How a Small Helical Binder Meets a DUF2505 Family Protein

The surface of the target covered here is a mostly greasy patch built from two helices and the loops beside them, with lysines spread around its edge. The target is a DUF2505 family protein from Labilithrix sp., and the binder is a 77-residue minibinder made of four short helices. No binding was measured for anything described here: the structures and the effects of every mutation are computed.

Target sequence: MTTFQMKHDIDCTPEKFWELFFDNELQKKIFKDLEFPQWDVLEQKDTDKEIVRIVKAVPKLDAPGPVAKLLGPGFGYTEEGRFDKTSKVYKFVIKPTQLADKLKNEGSVRLEPKGDDKCVRVVDIVAEAKVFGVGGMIEKMTEKSFRDGWAKSAEYFNRVVNAGAPPLHPARS

Starting binder sequence: GSSEGDSSDLAAAIIYLLAVRMTFPNMDPDLFLEFLDEVLDAIEENPDALKKSLKETFDLSPEEFDDILALLKSLRR

Backbone model:
Amino acid sequence: MTTFQMKHDIDCTPEKFWELFFDNELQKKIFKDLEFPQWDVLEQKDTDKEIVRIVKAVPKLDAPGPVAKLLGPGFGYTEEGRFDKTSKVYKFVIKPTQLADKLKNEGSVRLEPKGDDKCVRVVDIVAEAKVFGVGGMIEKMTEKSFRDGWAKSAEYFNRVVNAGAPPLHPARS
Amino acid sequence: GSSEGDSSDLAAAIIYLLAVRMTFPNMDPDLFLEFLDEVLDAIEENPDALKKSLKETFDLSPEEFDDILALLKSLRR
């Protein structure tokens, strides 16, 4: 089991981030551009106290036949998330389509205000791989995958926010 | 029971390695190669048990297993 934290600069207020994070049409477009052609909301409940959302994400994959047999149809993951409207903390569980009995990936997201118009996205992750002999290596690779993937998602998110915020200034890049 | 648990974990390691290779081709090369070497060493210890497990679980033929093994070896640079 490994635990780690990631931090990303976000070019909008915390309130705007959550608004866009739960804009499912925007998220579907973002994931498509990040090479996830499938991003589908399986379930969502929005109450005065919380938002619960379950999403299926499938990456673009061009695998040879034997590899495709091992990865299985619809290779990807589900994300089950719960946002508490009081604490403003989003908690999630990621379940891969394969290896779900051997891999545990879960975490939380919160935002720390940074001046009047920006924030820092703070992400805490727990990753565990119950695979004899190599579980520790799998956990290290999982950490690297999260760090790279979530950094890219933050960069893309900021491009979307800055494109929608006229007028945009190149000096901010 | 027997060595079936070991073959299940080795199959899981192979699936994870292939998933990372296909999804994150620019993954940390040193860490990836360390993991790849451990997987290849484990396969060489008892390839027949793994072949049987992959055939039973994934309908992976012996020829397809050989293709997977050749692919894994080709990733060692």

The binder's helix 1 runs across the middle of the patch. Its Asp9 pairs with target Lys102, and its Tyr16 hydrogen-bonds to target Thr142 and to the backbone of Ile138 and Thr142. Helix 2 lays Leu31, Phe32 and Phe35 against the target helix around Met141. Helices 3 and 4 cover target Pro66, Val67, Lys69 and Leu70. Each mutant is compared with the template, the best design so far, which at first is the starting design. Mutations come in groups, so each outcome belongs to the group.

Relative to the template, Ala19 to Tyr, Met27 to Trp, Leu54 to Trp and Asp67 to Val together probably bind much worse. Residue 19 still meets target Phe75. Trp27, in the loop after helix 1, keeps Met141 and Lys144 but loses Ser145. Trp54 now rests on Leu70 and Val67 on Pro66, where the old side chains made only slight contact. Contact mostly grows, so the contacts do not explain the predicted loss. The starting design remains the template.

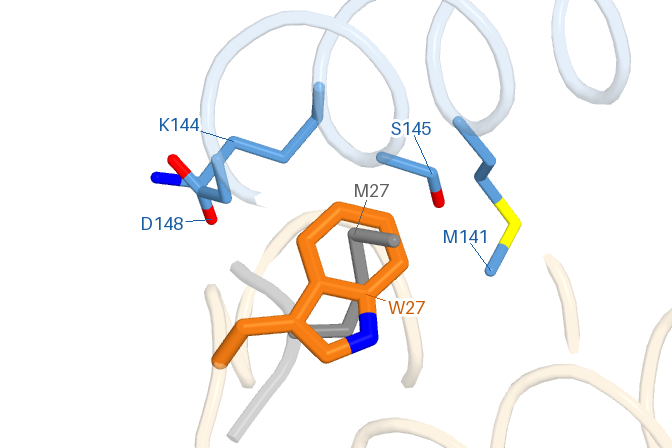
Binder Met27 to Trp, with target Met141, Lys144, Ser145 and Asp148 drawn; the old side chain is gray, the new one orange and the target's residues blue. In every panel, a dashed line is a polar contact in that particular model; the text counts only contacts that most of the models share.

Per the model, Ala19 to Gln with Leu31 to Val probably lowers affinity for the target by a large margin. Gln19 stays against Phe75. Val31, on helix 2, holds Lys140 and Met141 as leucine did and adds Lys144. Elsewhere, Ile15 loses Leu70 and Ile68 loses Val67, but the two mutated positions give no clear reason for so large a drop. The template is unchanged.

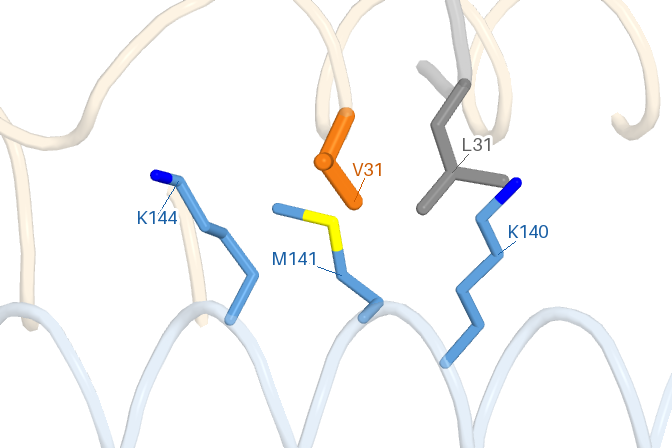
Binder Leu31 to Val, with target Lys140, Met141 and Lys144 drawn.

Predicted binding of the target after Leu18 to Met and Leu31 to Phe deteriorates sharply. Met18, on helix 1, still covers Val67. Phe31 keeps Lys140 and Met141 and spreads to Met137 and Lys144. Ile68 lets go of Val67, yet the direct contacts are kept or widened, so they leave the result unexplained. The starting design carries on as the template.

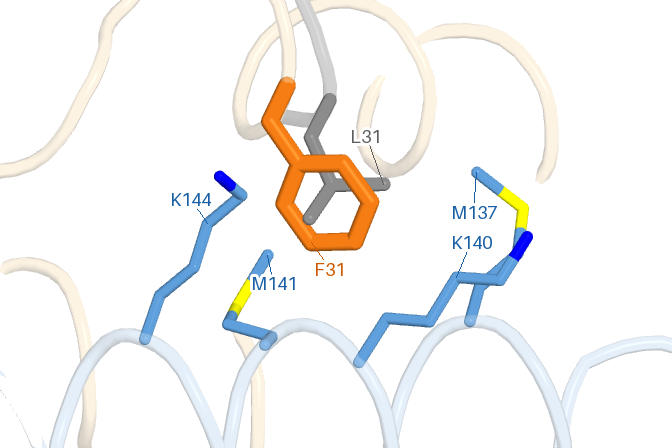
Binder Leu31 to Phe, with target Met137, Lys140, Met141 and Lys144 drawn.

Honestly, the mutant with Asp67 to Tyr and Ile68 to His looks like a large step backward in the prediction. Both residues sit on helix 4. In the template, Ile68 fills a greasy spot formed by Pro66, Val67 and Leu70, while Asp67 only grazes Pro66. In the mutant, the model cannot place either new side chain reliably. One likely reason is that histidine, being more polar, suits that greasy spot less well than isoleucine. The template stays put.

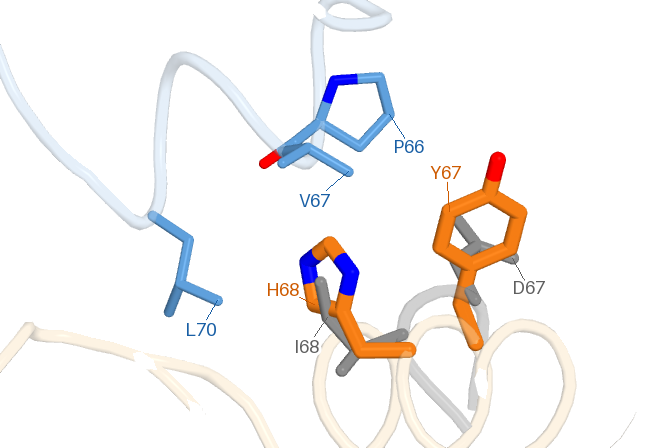
Binder Ile68 to His and Asp67 to Tyr, with target Pro66, Val67 and Leu70 drawn.

Ile15 to Leu, Phe32 to Tyr, Phe35 to Tyr and Phe58 to Gln were evaluated together for their effect on binding to the target, and the predicted call is strongly unfavorable. Leu15 gains Leu71 and Gln98. Tyr32 and Tyr35 keep the old contacts, Met141 for both and also Val134, Met137 and Ile138 for residue 35. Gln58 still touches Leu70. The two added hydroxyls may be poorly suited to such greasy surroundings. The starting design is still the template.

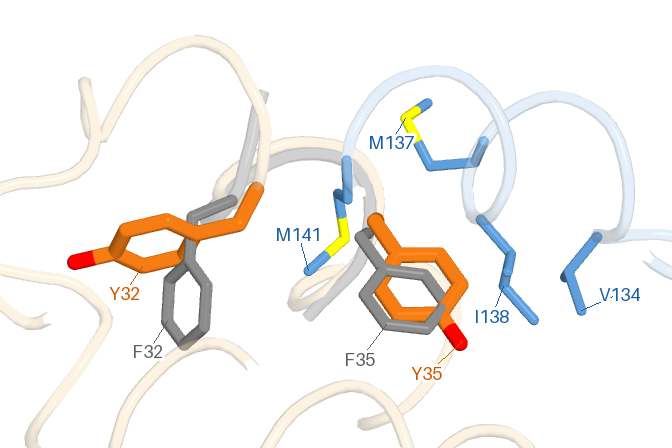
Binder Phe35 to Tyr and Phe32 to Tyr, with target Val134, Met137, Ile138 and Met141 drawn.

Should the binder carry Met27 to Ala and Leu60 to Ile, its predicted affinity for the target will fall. Met27 covers Met141, Lys144 and Ser145; Ala27 has no lasting contact. Ile60, in the loop before helix 4, keeps Lys69 and trades Pro66 for Leu70. The short alanine probably leaves target surface uncovered, though the pair cannot be separated here. The template does not change.

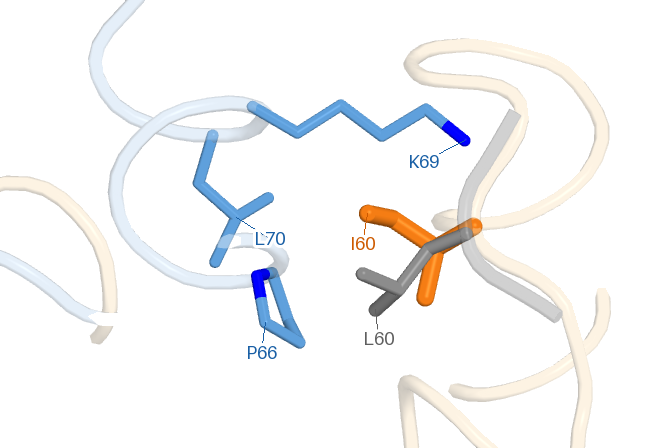
Binder Leu60 to Ile, with target Pro66, Lys69 and Leu70 drawn.

Relative to the template, Phe35 to Gly with Phe58 to Leu probably binds much worse. Phe35 is a broad contact on helix 2, reaching Val134, Met137, Ile138 and Met141. Gly35 has no side chain and only grazes Met137. Leu58, on helix 3, still covers Leu70. Losing the large aromatic ring at 35 is the likeliest cause. The starting design remains in place.

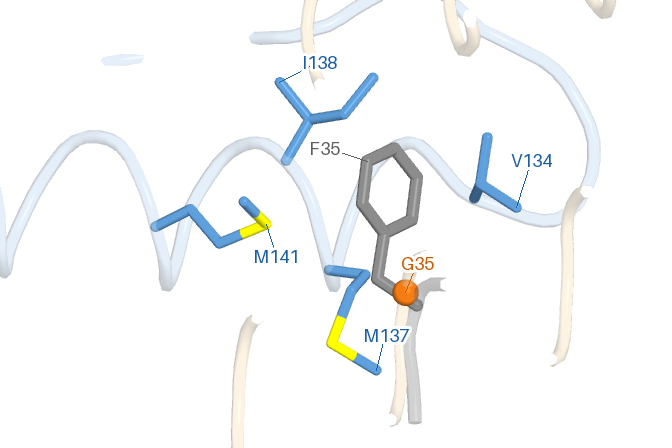
Binder Phe35 to Gly, with target Val134, Met137, Ile138 and Met141 drawn.

Per the model, Ile15 to Val, Phe32 to Leu, Glu34 to Asp and Leu71 to Ala probably lower affinity for the target greatly. Val15 keeps Leu70 and Leu99. Leu32 hardly reaches Met141, and Asp34 hardly reaches Met137, where the longer originals made firm contact. Residue 71 grazes Val67 before and after. Shorter side chains on helix 2 probably leave its grip looser. The template is the same as before.

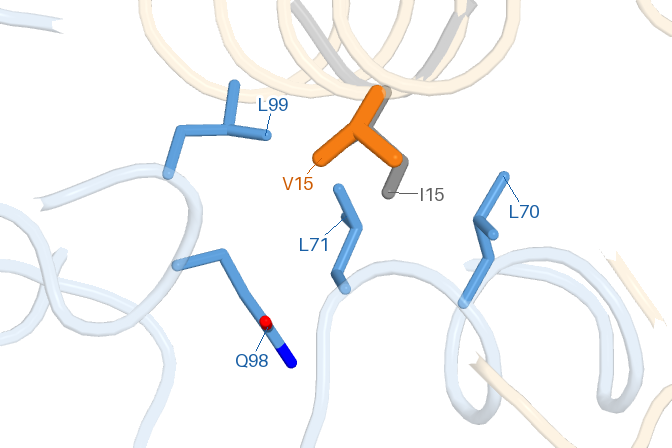
Binder Ile15 to Val, with target Leu70, Leu71, Gln98 and Leu99 drawn.

Predicted binding of the target after Ala13 to Ile, Leu18 to Val, Phe58 to Lys and Glu64 to Asp deteriorates severely. Ile13 gains Val131 and Val134. Val18 leaves Val67 for Leu70 and Leu71. Lys58 keeps Leu70 and adds hydrogen bonds to Gln98 and to the backbone of Leu70. Asp64 keeps the salt bridge to Lys69 but packs less closely on it. New hydrogen bonds evidently do not guarantee a better prediction, and the contacts do not show why this group fails. The starting design is kept.

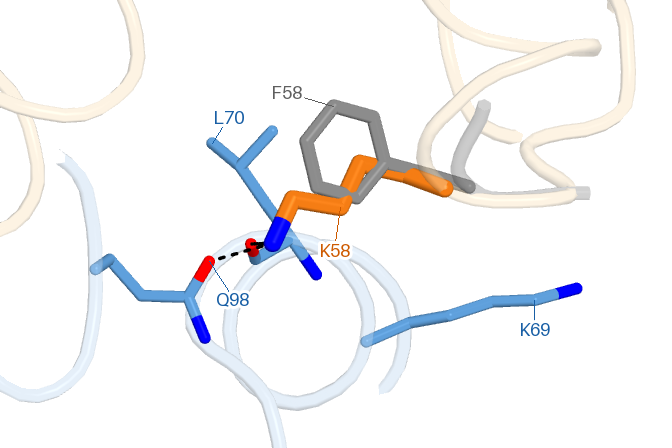
Binder Phe58 to Lys, with target Lys69, Leu70 and Gln98 drawn.

Honestly, the mutant with Asp9 to Trp and Tyr16 to Met looks like a big step backward in the prediction. Asp9 pairs with Lys102, hydrogen-bonds to the backbone of Phe132 and touches Val131. Tyr16 makes the hydrogen bonds described earlier and also covers Ile138 and Met141. Neither replacement settles into a dependable position. Tryptophan has no charge to offer Lys102, and methionine cannot replace tyrosine's hydroxyl, which probably hurts. The template stands.

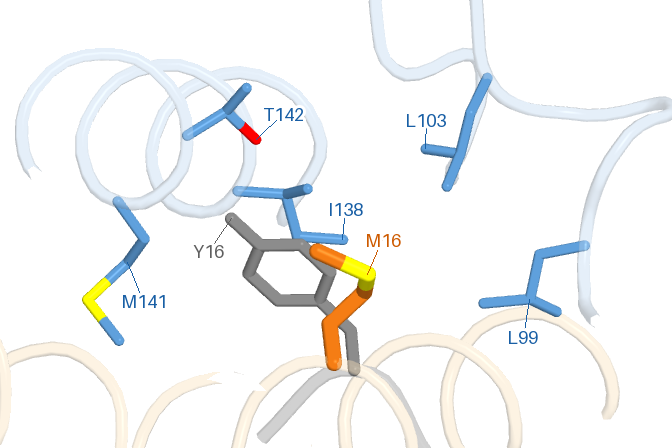
Binder Tyr16 to Met, with target Leu99, Leu103, Ile138, Met141 and Thr142 drawn.

Phe58 to His and Leu71 to Tyr were evaluated for their effect on binding to the target, and the predicted call is favorable. His58 keeps Leu70 and gains a hydrogen bond to Gln98. Tyr71, on helix 4, turns a glancing touch on Val67 into firm contact with Val67 and Pro64. Leu60 loses Pro66, while Asp67 gains it. The larger aromatic side chain at 71 probably helps by covering more surface, but the pair shares the credit. This mutant becomes the template.

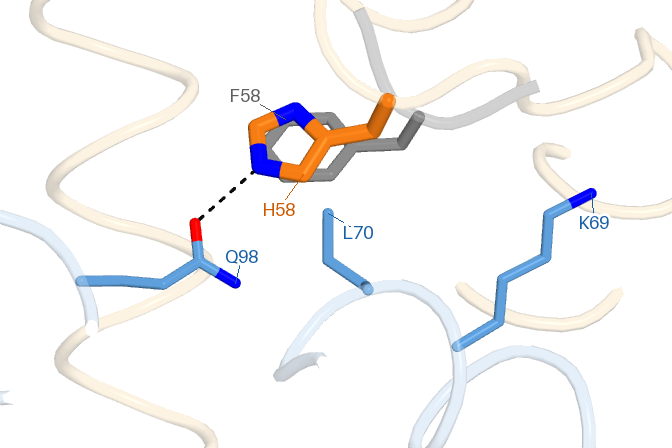
Binder Phe58 to His, with target Lys69, Leu70 and Gln98 drawn.

Should the binder carry Phe24 to Asn and Leu33 to Gln as well, its predicted affinity for the target will rise. Phe24, in the loop after helix 1, rests on Ser145; Asn24 only brushes Ser145 and Asp148. Residue 33, on helix 2, has no lasting target contact either way. Elsewhere, Ser8 gains a hydrogen bond to Lys102 and Thr23 meets Pro59. A polar side chain may simply suit the polar surroundings at 24. Both mutations join the template.

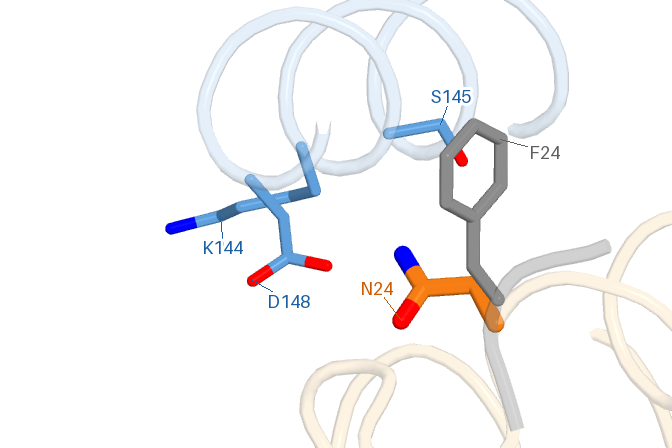
Binder Phe24 to Asn, with target Lys144, Ser145 and Asp148 drawn.

Relative to this template, Tyr16 to Trp, Met27 to Phe, Leu31 to Trp and His58 to Asn together probably bind much worse. Trp16 touches Leu103, Ile138 and Thr142 but loses Met141 and all of tyrosine's hydrogen bonds. Phe27 drops Met141 and Lys144. Trp31 exchanges Lys140 for Lys144, and Asn58 keeps Leu70 without the bond to Gln98. The missing hydroxyl at 16 is a plausible part of the cost. The template is retained.

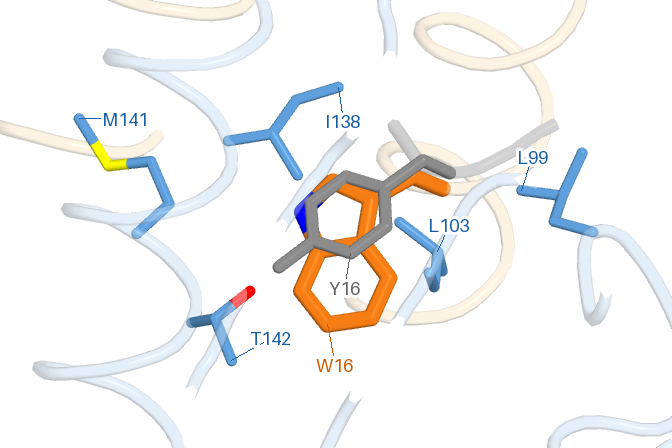
Binder Tyr16 to Trp, with target Leu99, Leu103, Ile138, Met141 and Thr142 drawn.

Per the model, Asp6 to Gln, Ala19 to Gly, Met22 to Ala and Leu60 to Ile probably boost affinity for the target. Residue 6 has no lasting contact before or after. Gly19 loosens its hold on Phe75. Ala22, near the end of helix 1, gives up Ala63 but keeps Leu61, and its backbone now hydrogen-bonds to the backbone of Asp62. Ile60 sits firmly on Lys69 and Leu70, where leucine had only grazed Pro66 and Lys69. Those gains at 22 and 60 may outweigh the smaller contacts. All four mutations enter the template.

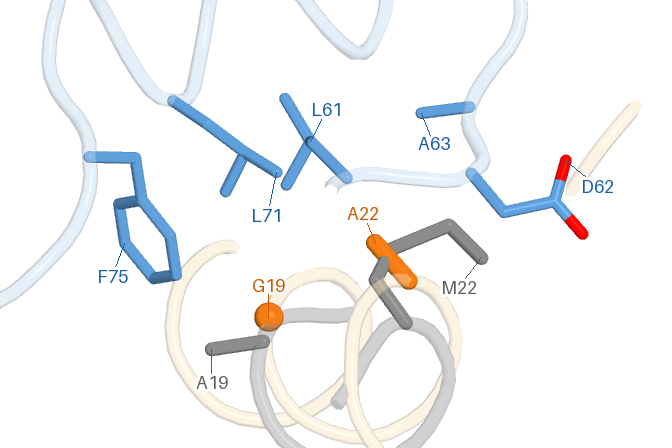
Binder Met22 to Ala and Ala19 to Gly, with target Leu61, Asp62, Ala63, Leu71 and Phe75 drawn.

Predicted binding of the target after Asp9 to Ala, Ile14 to His, Leu31 to Phe and Asp59 to Glu deteriorates. Ala9 loses the salt bridge to Lys102 and barely meets Val131 and Phe132. His14 only grazes Leu70, as isoleucine did. Phe31 adds Lys144, and residue 59 keeps its backbone hydrogen bond to Lys69. The missing negative charge at 9 is the most evident loss. The template holds.

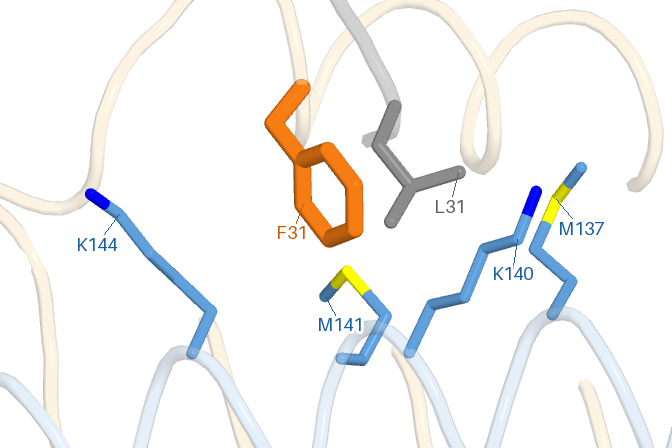
Binder Leu31 to Phe, with target Met137, Lys140, Met141 and Lys144 drawn.

Honestly, the mutant with Ala12 to Gln and Ala22 to Tyr looks like a large step backward in the prediction. Gln12, on helix 1, keeps Lys102 and Val131 and adds Leu99. Tyr22 covers Leu61, Ala63 and Leu71, but the backbone bond to Asp62 disappears, as does Asp9's salt bridge to Lys102. The added contact probably does not repay those polar losses. The template is not replaced.

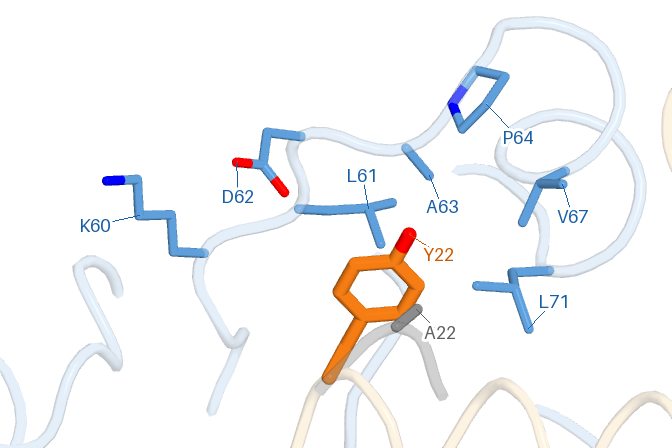
Binder Ala22 to Tyr, with target Lys60, Leu61, Asp62, Ala63, Pro64, Val67 and Leu71 drawn.

The best design overall is therefore the one carrying Asp6 to Gln, Ala19 to Gly, Met22 to Ala, Phe24 to Asn, Leu33 to Gln, Phe58 to His, Leu60 to Ile and Leu71 to Tyr. It is predicted to bind far better than the starting design, with a confidently modelled interface.

Best binder sequence: GSSEGQSSDLAAAIIYLLGVRATNPNMDPDLFQEFLDEVLDAIEENPDALKKSLKETHDISPEEFDDILAYLKSLRR

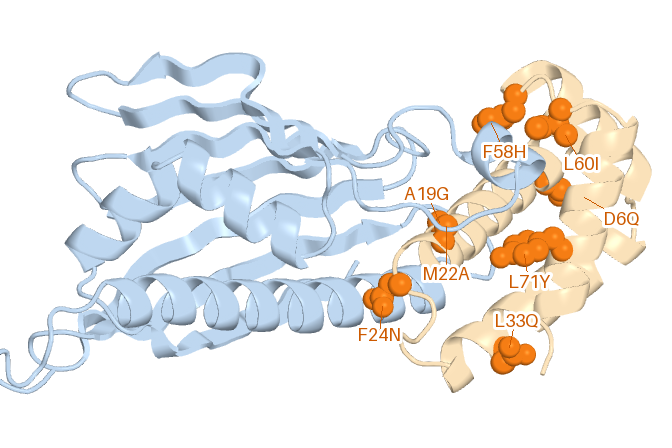
The whole final complex, with the target pale blue, the binder pale orange and the side chains that differ from the start shown as orange spheres.

What does this target want from a binder? The predictions favor a negative charge at binder position 9, facing target Lys102, and tyrosine at 16, which combines greasy contact with hydrogen bonds around Ile138 and Thr142. They favor phenylalanine at 32 and 35 against the Met141 side of the patch; tyrosine at both, or a smaller residue at either, appears only in mutants predicted to be worse. Leucine at 31 and methionine at 27 are also worth keeping, though their replacements were never tested alone. Near Pro66, Val67 and Leu70, isoleucine at 68 looks suitable, while Glu64 supplies a charge for Lys69.

Histidine at 58 and tyrosine at 71 are favored as a pair. Small residues at 19 and 22 are favored alongside isoleucine at 60, but that isoleucine also appears in a weaker mutant with Ala27, so it is no guarantee. Avoid giving up the charge at 9 or the hydroxyl at 16, and be wary of adding bulk at 22. Above all, do not judge a mutation by contact alone: several mutants here touch more of the target and are still predicted to bind worse.